# Tuning a two-helix minibinder against Burkholderia FliJ

The target is the flagellar protein FliJ from Burkholderia, and the starting design is a 65-residue minibinder.

Target sequence: MSGRRKVARIAGLVRSREAEIDRLTADLARQEAIRQRIQNNLRTMQQLFDEAGRTNPAAFALLSQNRSGYRQLLLDAMTQHRAALRAHEENMQVSRQLLTARAVRCEVWRREFRRRIRQVEIDEGRGEQRAQDELATQAWRRSAA

Starting design: MRRRSRRSRRVLIALRNFREIAIFASLIIYFLRILDKDDSESTRKPFRKLFNLFEDVIELIAELR

A model of the two together, with the target as the first chain:
Amino acid sequence: MSGRRKVARIAGLVRSREAEIDRLTADLARQEAIRQRIQNNLRTMQQLFDEAGRTNPAAFALLSQNRSGYRQLLLDAMTQHRAALRAHEENMQVSRQLLTARAVRCEVWRREFRRRIRQVEIDEGRGEQRAQDELATQAWRRSAA
Amino acid sequence: MRRRSRRSRRVLIALRNFREIAIFASLIIYFLRILDKDDSESTRKPFRKLFNLFEDVIELIAELR
Repeated sequence: MSGRRKVARIAGLVRSREAEIDRLTADLARQEAIRQRIQNNLRTMQQLFDEAGRTNPAAFALLSQNRSGYRQLLLDAMTQHRAALRAHEENMQVSRQLLTARAVRCEVWRREFRRRIRQVEIDEGRGEQRAQDELATQAWRRSAA
Repeated sequence: MRRRSRRSRRVLIALRNFREIAIFASLIIYFLRILDKDDSESTRKPFRKLFNLFEDVIELIAELR
């Protein structure tokens, strides 16, 4: 009784930890998508900055009167977005460390679960073999008469 | 080394988000004045990029809360 009850308890803990890992993995995937969006925005801001810096650009003809002001606002926006990127990357590193720690703990529990299941199977096999040996002995004894 | 509280960090993030929104509002207003005078594809294309950036900045701020 105690062995089967302990195996059931460990199985529940393993399932709970696996669910947590799935949630953290999905969260990291979302965080990576956000990181890529921030990087893409920075690339677009750089393109707008470079386009505004070109001599006689067709797309910015009227901007030639205040090109320096427009380009400065873009630099300010890029500075704010780079700060957001750095902060997000720091948060992602914390999340990766958490996921790694949880994954290691889950593998420890999974190994213990497999070990206990194997032991229960061995014990059940020993019981079944003894019962089969006993039935064969009884049948042989009856026929030998 | 001093660790910031979670509340202080949220305030600093909110201040940064407000500054970025204000910068983009200035960029949008600036470009709208240009569009009033020159409504051409050479002016519309960079404005669409800028407006799409602003929309994504708003979405990122909402997602990062």

The binder lays two helices against a mostly helical surface. Along its first helix, Ile23, Phe24, Leu27, Tyr30 and Phe31 cover a largely hydrophobic target patch that includes Met45, Tyr70, Leu73, Leu74 and Ala77. At either end of this stretch, binder Glu20 hydrogen-bonds to target His81, and binder Ile34 rests on target Leu62 and Leu63. The second helix follows the target from Ile34 to Glu51, with binder Asp56, Glu59 and Glu63 forming salt bridges to target Arg37.

Every structure and effect described here is computed from a prediction of the complex, and none is measured. Each variant makes one substitution in the binder and is compared with the reference, the best design up to that point.

1. What does R16Y do on the first helix? It reduces predicted binding. Arg16 only brushes target Gln80, Ala83, Ala84 and Ala87, but the tyrosine finds no steady contact at all, and binder Ser26 loses its packing on target Leu73. A long, flexible side chain may suit this edge of the interface better than a rigid ring.

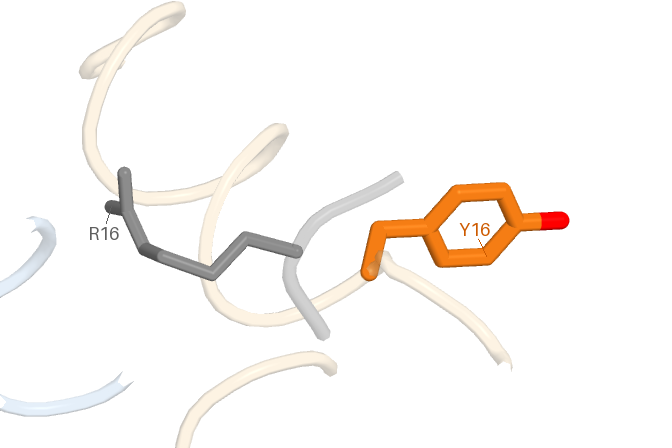
R16Y with the old binder laid onto the new pose, the old side chain gray and the new one orange; target residues, blue in these close-ups, are too distant to appear here. Dashes in these pictures mark polar contacts in a single prediction; the discussion ignores those that don't recur across predictions.

2. How does E20D, which shortens an acidic side chain, fare? Predicted binding is reduced. Glu20 packs on target Gln80 and hydrogen-bonds to His81, whereas aspartate holds neither, probably for lack of reach. The pose also shifts: binder Arg7 and Arg10 pick up target Asn91 and Glu90, respectively, while binder Ile23 leaves target Asp76 and Ala77, and binder Phe24 leaves target Met45.

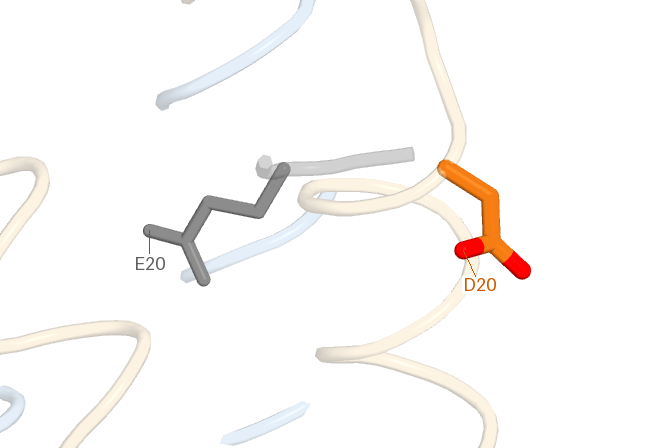
E20D with the old binder laid onto the new pose and no target residue near enough to draw.

3. What about the same shortening on the second helix, E63D? This also lowers predicted binding. Aspartate keeps the salt bridge to target Arg37 but gives up the glutamate's packing on target Ile34. The extra methylene seems to matter even when the charge is preserved.

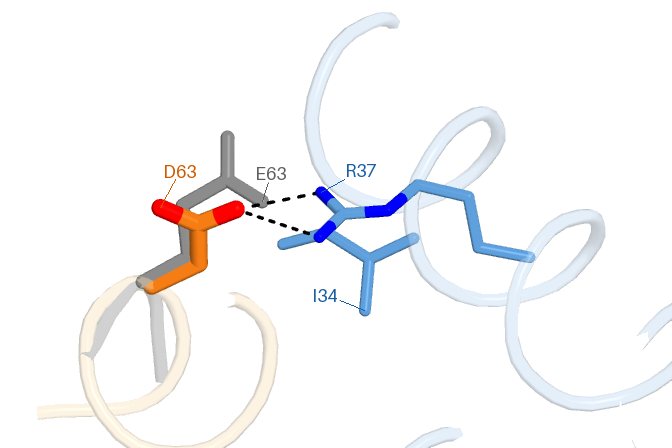
E63D beside target Ile34 and Arg37.

4. What happens when I34K puts a charge near the end of the first helix? Predicted binding drops sharply. Like the isoleucine, lysine packs on target Leu62 and Leu63, and it even adds a hydrogen bond to the Leu62 backbone. Elsewhere, binder Ser26 loses target Leu73, and binder Leu60 loses target Ile38. Placing a charge against leucines plausibly costs more than the hydrogen bond returns.

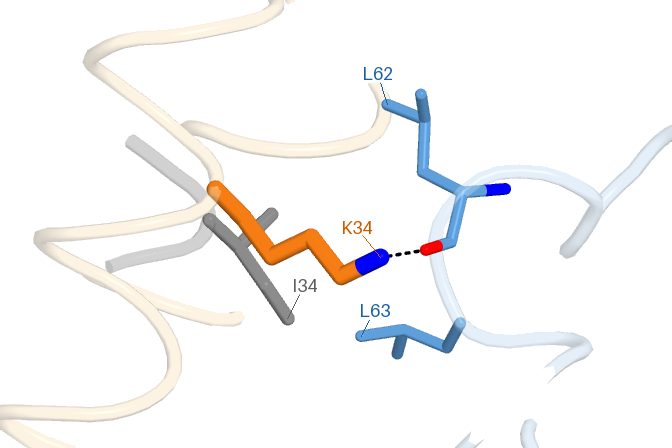
I34K beside target Leu62 and Leu63.

5. Does it matter if L60I swaps leucine for its isomer? Yes, predicted binding improves, and this variant becomes the reference. Both side chains pack on target Arg37 and Ile38, so the contacts alone do not explain the gain. Isoleucine branches closer to the backbone and may fit this surface more snugly.

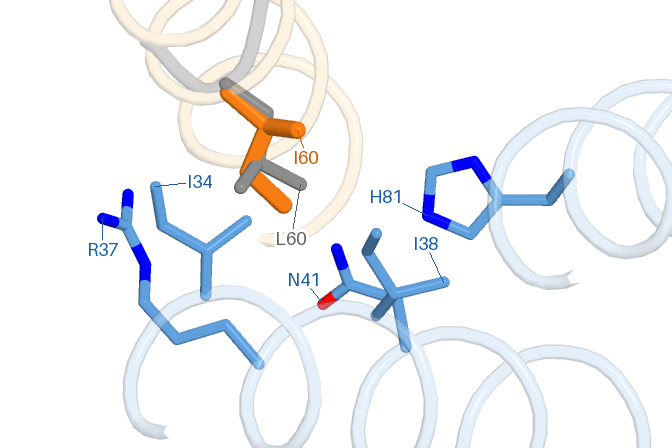
L60I with target Ile34, Arg37, Ile38, Asn41 and His81.

6. What comes of S42E, early in the second helix? Predicted binding is unchanged. Ser42 packs on target Ala59, and glutamate extends that contact to Ala58. Neither alanine offers a partner for the charge, which may be why the added reach counts for little.

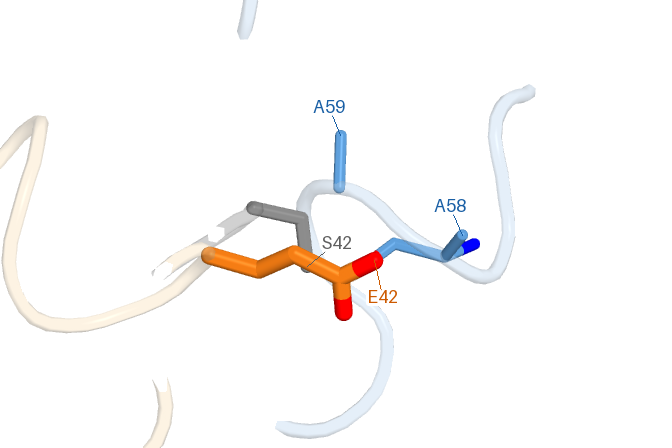
S42E next to target Ala58 and Ala59.

7. How does R16Y behave now that Ile60 is in place? Predicted binding is greatly reduced. Where arginine grazes target Gln80 and Ala83, the tyrosine now hydrogen-bonds to His81 and packs on His81 and Ala84. Meanwhile, binder Ile60 loses target Ile38. The ring may disturb how the binder sits, although the contacts do not account for so large a drop.

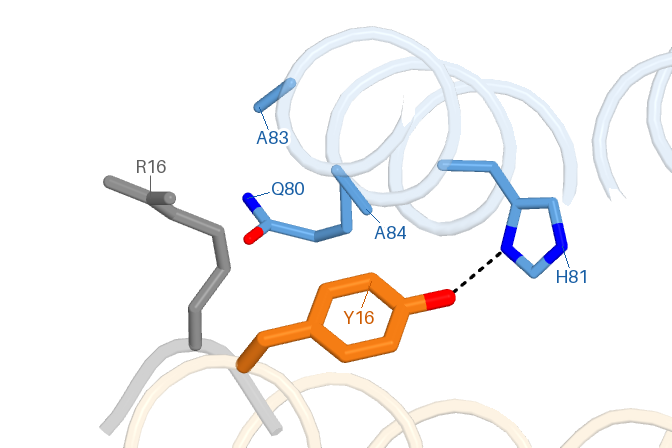
R16Y with target Gln80, His81, Ala83 and Ala84.

8. And R16P, at the same position? Proline reduces predicted binding as well. It keeps only a faint touch on target Gln80 and loses Ala83. Lacking a backbone NH, it may also strain the helix. Neither replacement has arginine's flexibility or positive charge, so either property could matter here.

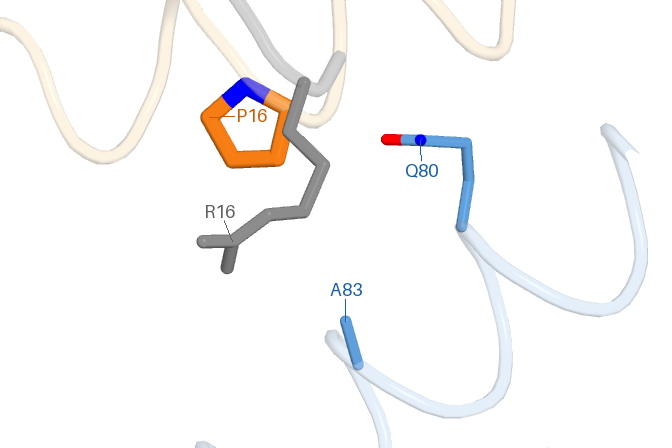
R16P near target Gln80 and Ala83.

9. What is the effect of A14V on the first helix? Predicted binding stays about the same. Neither alanine nor valine makes steady contact with the target, so the added bulk has no apparent role in the interface.

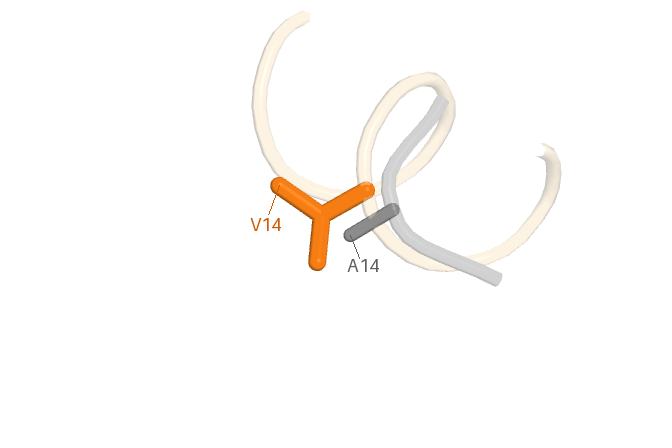
A14V, with no target residue close enough to show.

10. How does L53V play out in the middle of the second helix? It improves predicted binding and joins L60I in the new reference. Leu53 packs on target Asn41 and Thr44, and the smaller valine touches Met45 as well. Across the interface, binder Tyr30 gains target Gly69 and Leu73, while binder Ile23 trades target Leu73 for Gln80. Binder Ile34 loses target Leu62, and binder Lys49 loses its salt bridge to target Glu51. A more compact side chain may let both helices settle into a better overall fit.

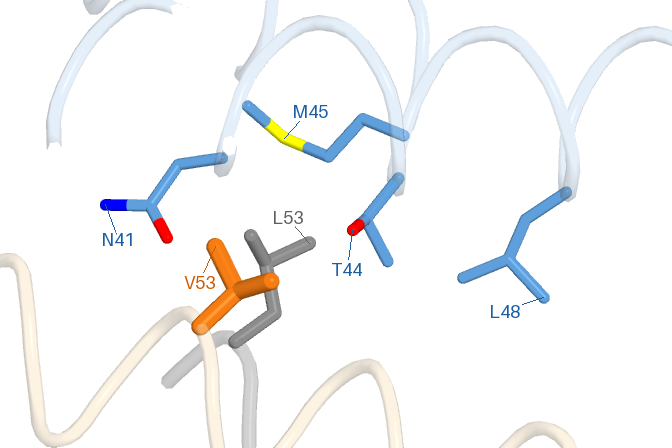
L53V with target Asn41, Thr44, Met45 and Leu48.

11. Does S40T, in the connecting loop, make a difference? Predicted binding is essentially unchanged. Serine and threonine are both small and polar, and neither engages the target steadily from here.

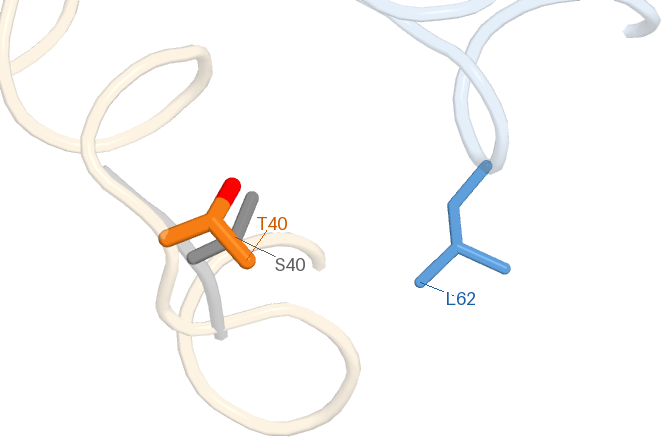
S40T with nearby target Leu62.

12. What follows when I60D brings another acid near target Arg37? Predicted binding is reduced. Ile60 packs on target Ile34, Arg37 and Ile38; aspartate keeps Ile34 and forms a salt bridge to Arg37, but loses Ile38. Binder Asp56 gives up its own salt bridge to that arginine and merely packs on it. Among other shifts, binder Val57 leaves target His81 and binder Leu64 meets target His88. The variant appears to sacrifice hydrophobic packing just to exchange one salt bridge for another.

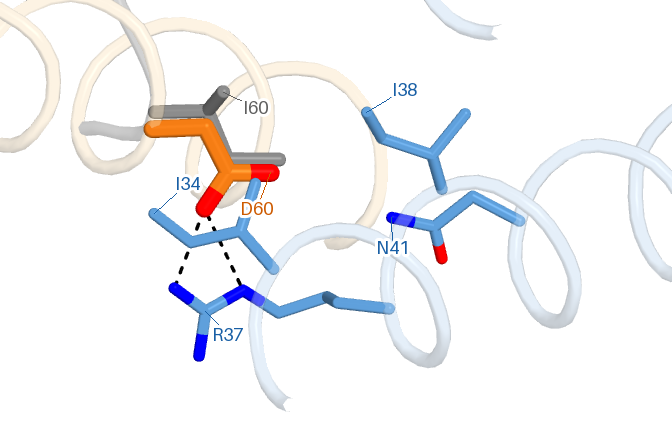
I60D with target Ile34, Arg37, Ile38 and Asn41.

13. What if E20Q keeps the side chain's length but removes its charge? Predicted binding falls. Glutamine retains the hydrogen bond to target His81 but not the glutamate's packing on Gln80 and His81. Binder Ile23 also loses target Gln80, and binder Ile60 loses target Ile38. Taken with E20D, this suggests that the position needs both length and negative charge.

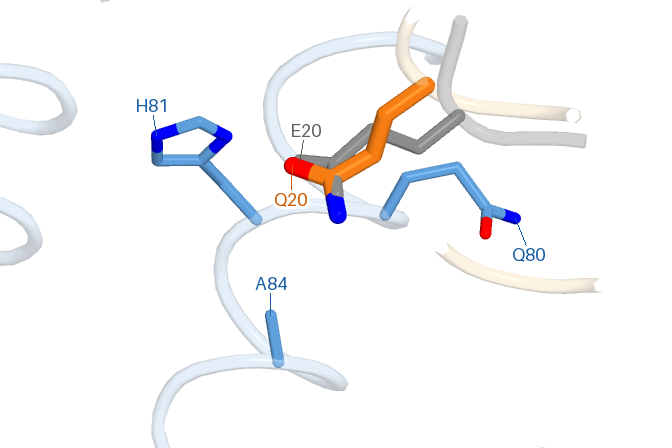
E20Q with target Gln80, His81 and Ala84.

14. How does the second helix respond to P46A? Predicted binding holds level. Proline and alanine each make only glancing contact with target Leu48. The salt bridge from binder Lys49 to target Glu51 returns, which suggests that this pair contributes little.

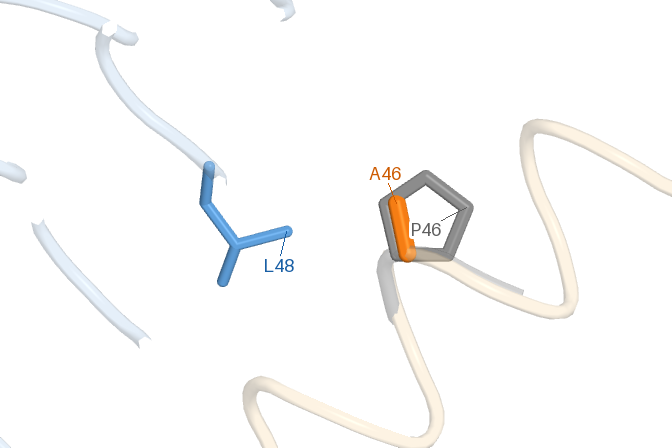
P46A near target Leu48.

15. What does an aromatic ring do near the N-terminus, in R9Y? It leaves predicted binding unchanged. Neither the arginine nor the tyrosine has a steady partner on the target.

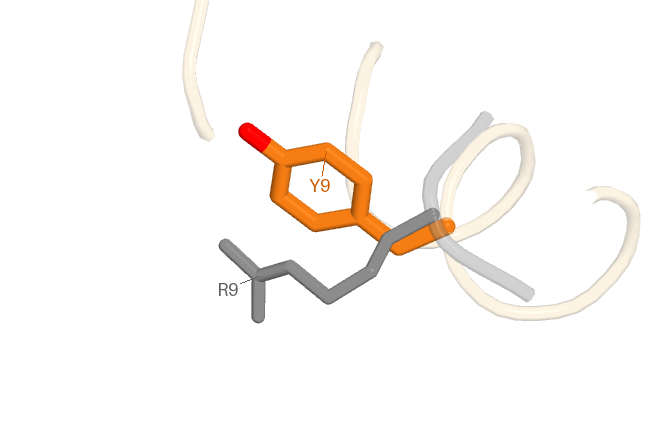
R9Y, with no target residue within drawing range.

16. What about trimming a nearby arginine with R6S? Again, predicted binding is about the same. Position 6 makes no steady target contact with either side chain. Binder Tyr30 loses its packing on target Gly69, at no evident cost.

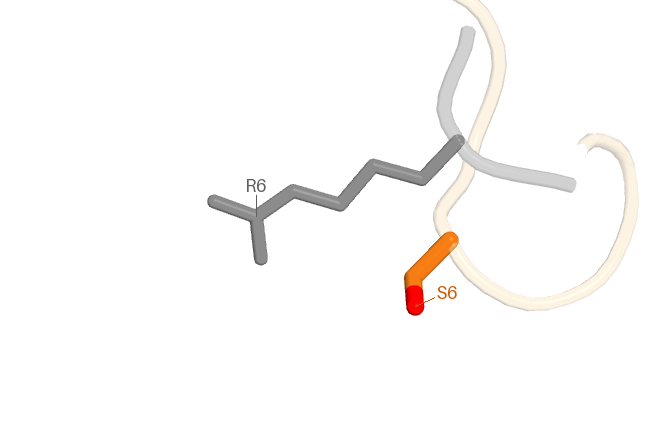
R6S, too far from the target for any of its residues to be drawn.

17. Does I13T, a move from hydrophobic to polar, register? Predicted binding shows no real change. Neither side chain rests steadily on the target, so there is probably no interface packing to lose.

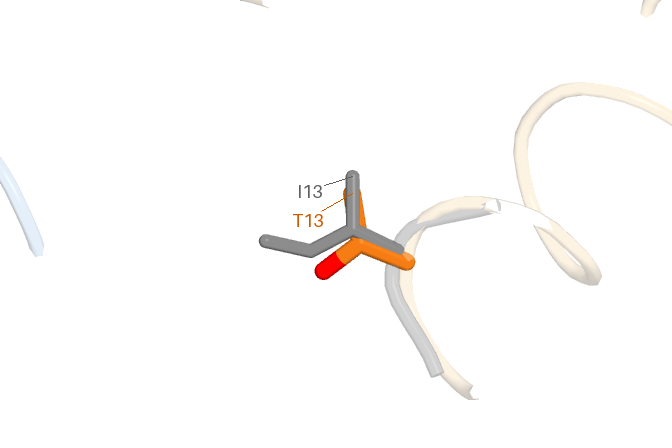
I13T, with no target residue close enough to appear.

18. What happens with R19H, opposite target Gln80? Predicted binding is unchanged. Histidine packs on Gln80, as arginine does. Binder Tyr30 loses packing on target Asn66 and Gly69, and binder Asp38 leaves target Leu62, but these losses appear to be tolerated.

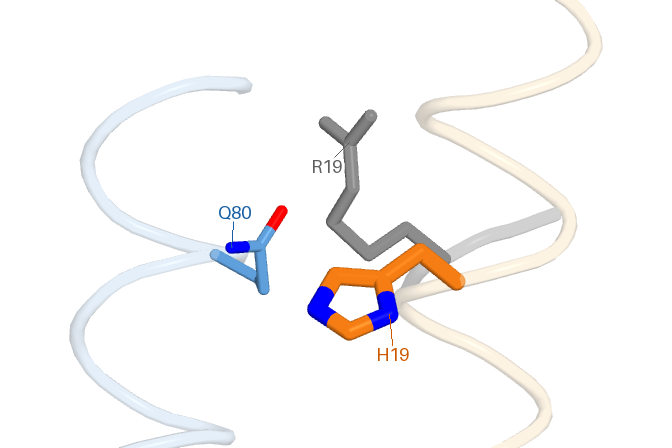
R19H beside target Gln80.

The best design carries L60I and L53V. Its predicted binding is greatly improved over the start, and its interface is modelled with confidence.

Final design: MRRRSRRSRRVLIALRNFREIAIFASLIIYFLRILDKDDSESTRKPFRKLFNVFEDVIEIIAELR

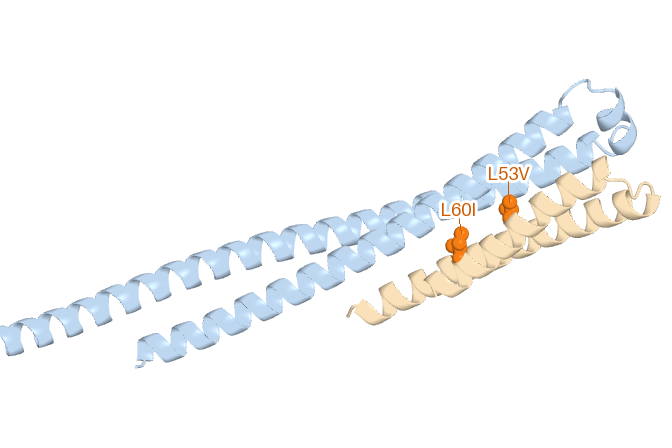
The final complex, with the target pale blue, the binder pale orange and the substituted side chains as orange spheres.

For this target, the predictions favor compact, branched hydrophobic side chains on the binder's second helix: valine at 53 against target Asn41, Thr44 and Met45, and isoleucine at 60 against target Ile34, Arg37 and Ile38. Around them, binder Asp56, Glu59 and Glu63 pair with target Arg37, with glutamate preferred to aspartate at 63.

On the first helix, the predictions favor glutamate at 20 for target Gln80 and His81, arginine over tyrosine or proline at 16, and hydrophobic isoleucine at 34 for target Leu63. Binder Ile23, Phe24, Leu27, Tyr30 and Phe31 supply the central packing, though no variant tests them. Binder positions 6, 9, 13, 14, 19, 40, 42 and 46 tolerate the substitutions tried.

The predictions argue against shortening Glu20 or Glu63, neutralizing Glu20, and placing a charge at binder position 34 or 60, even when that charge brings a new hydrogen bond or salt bridge.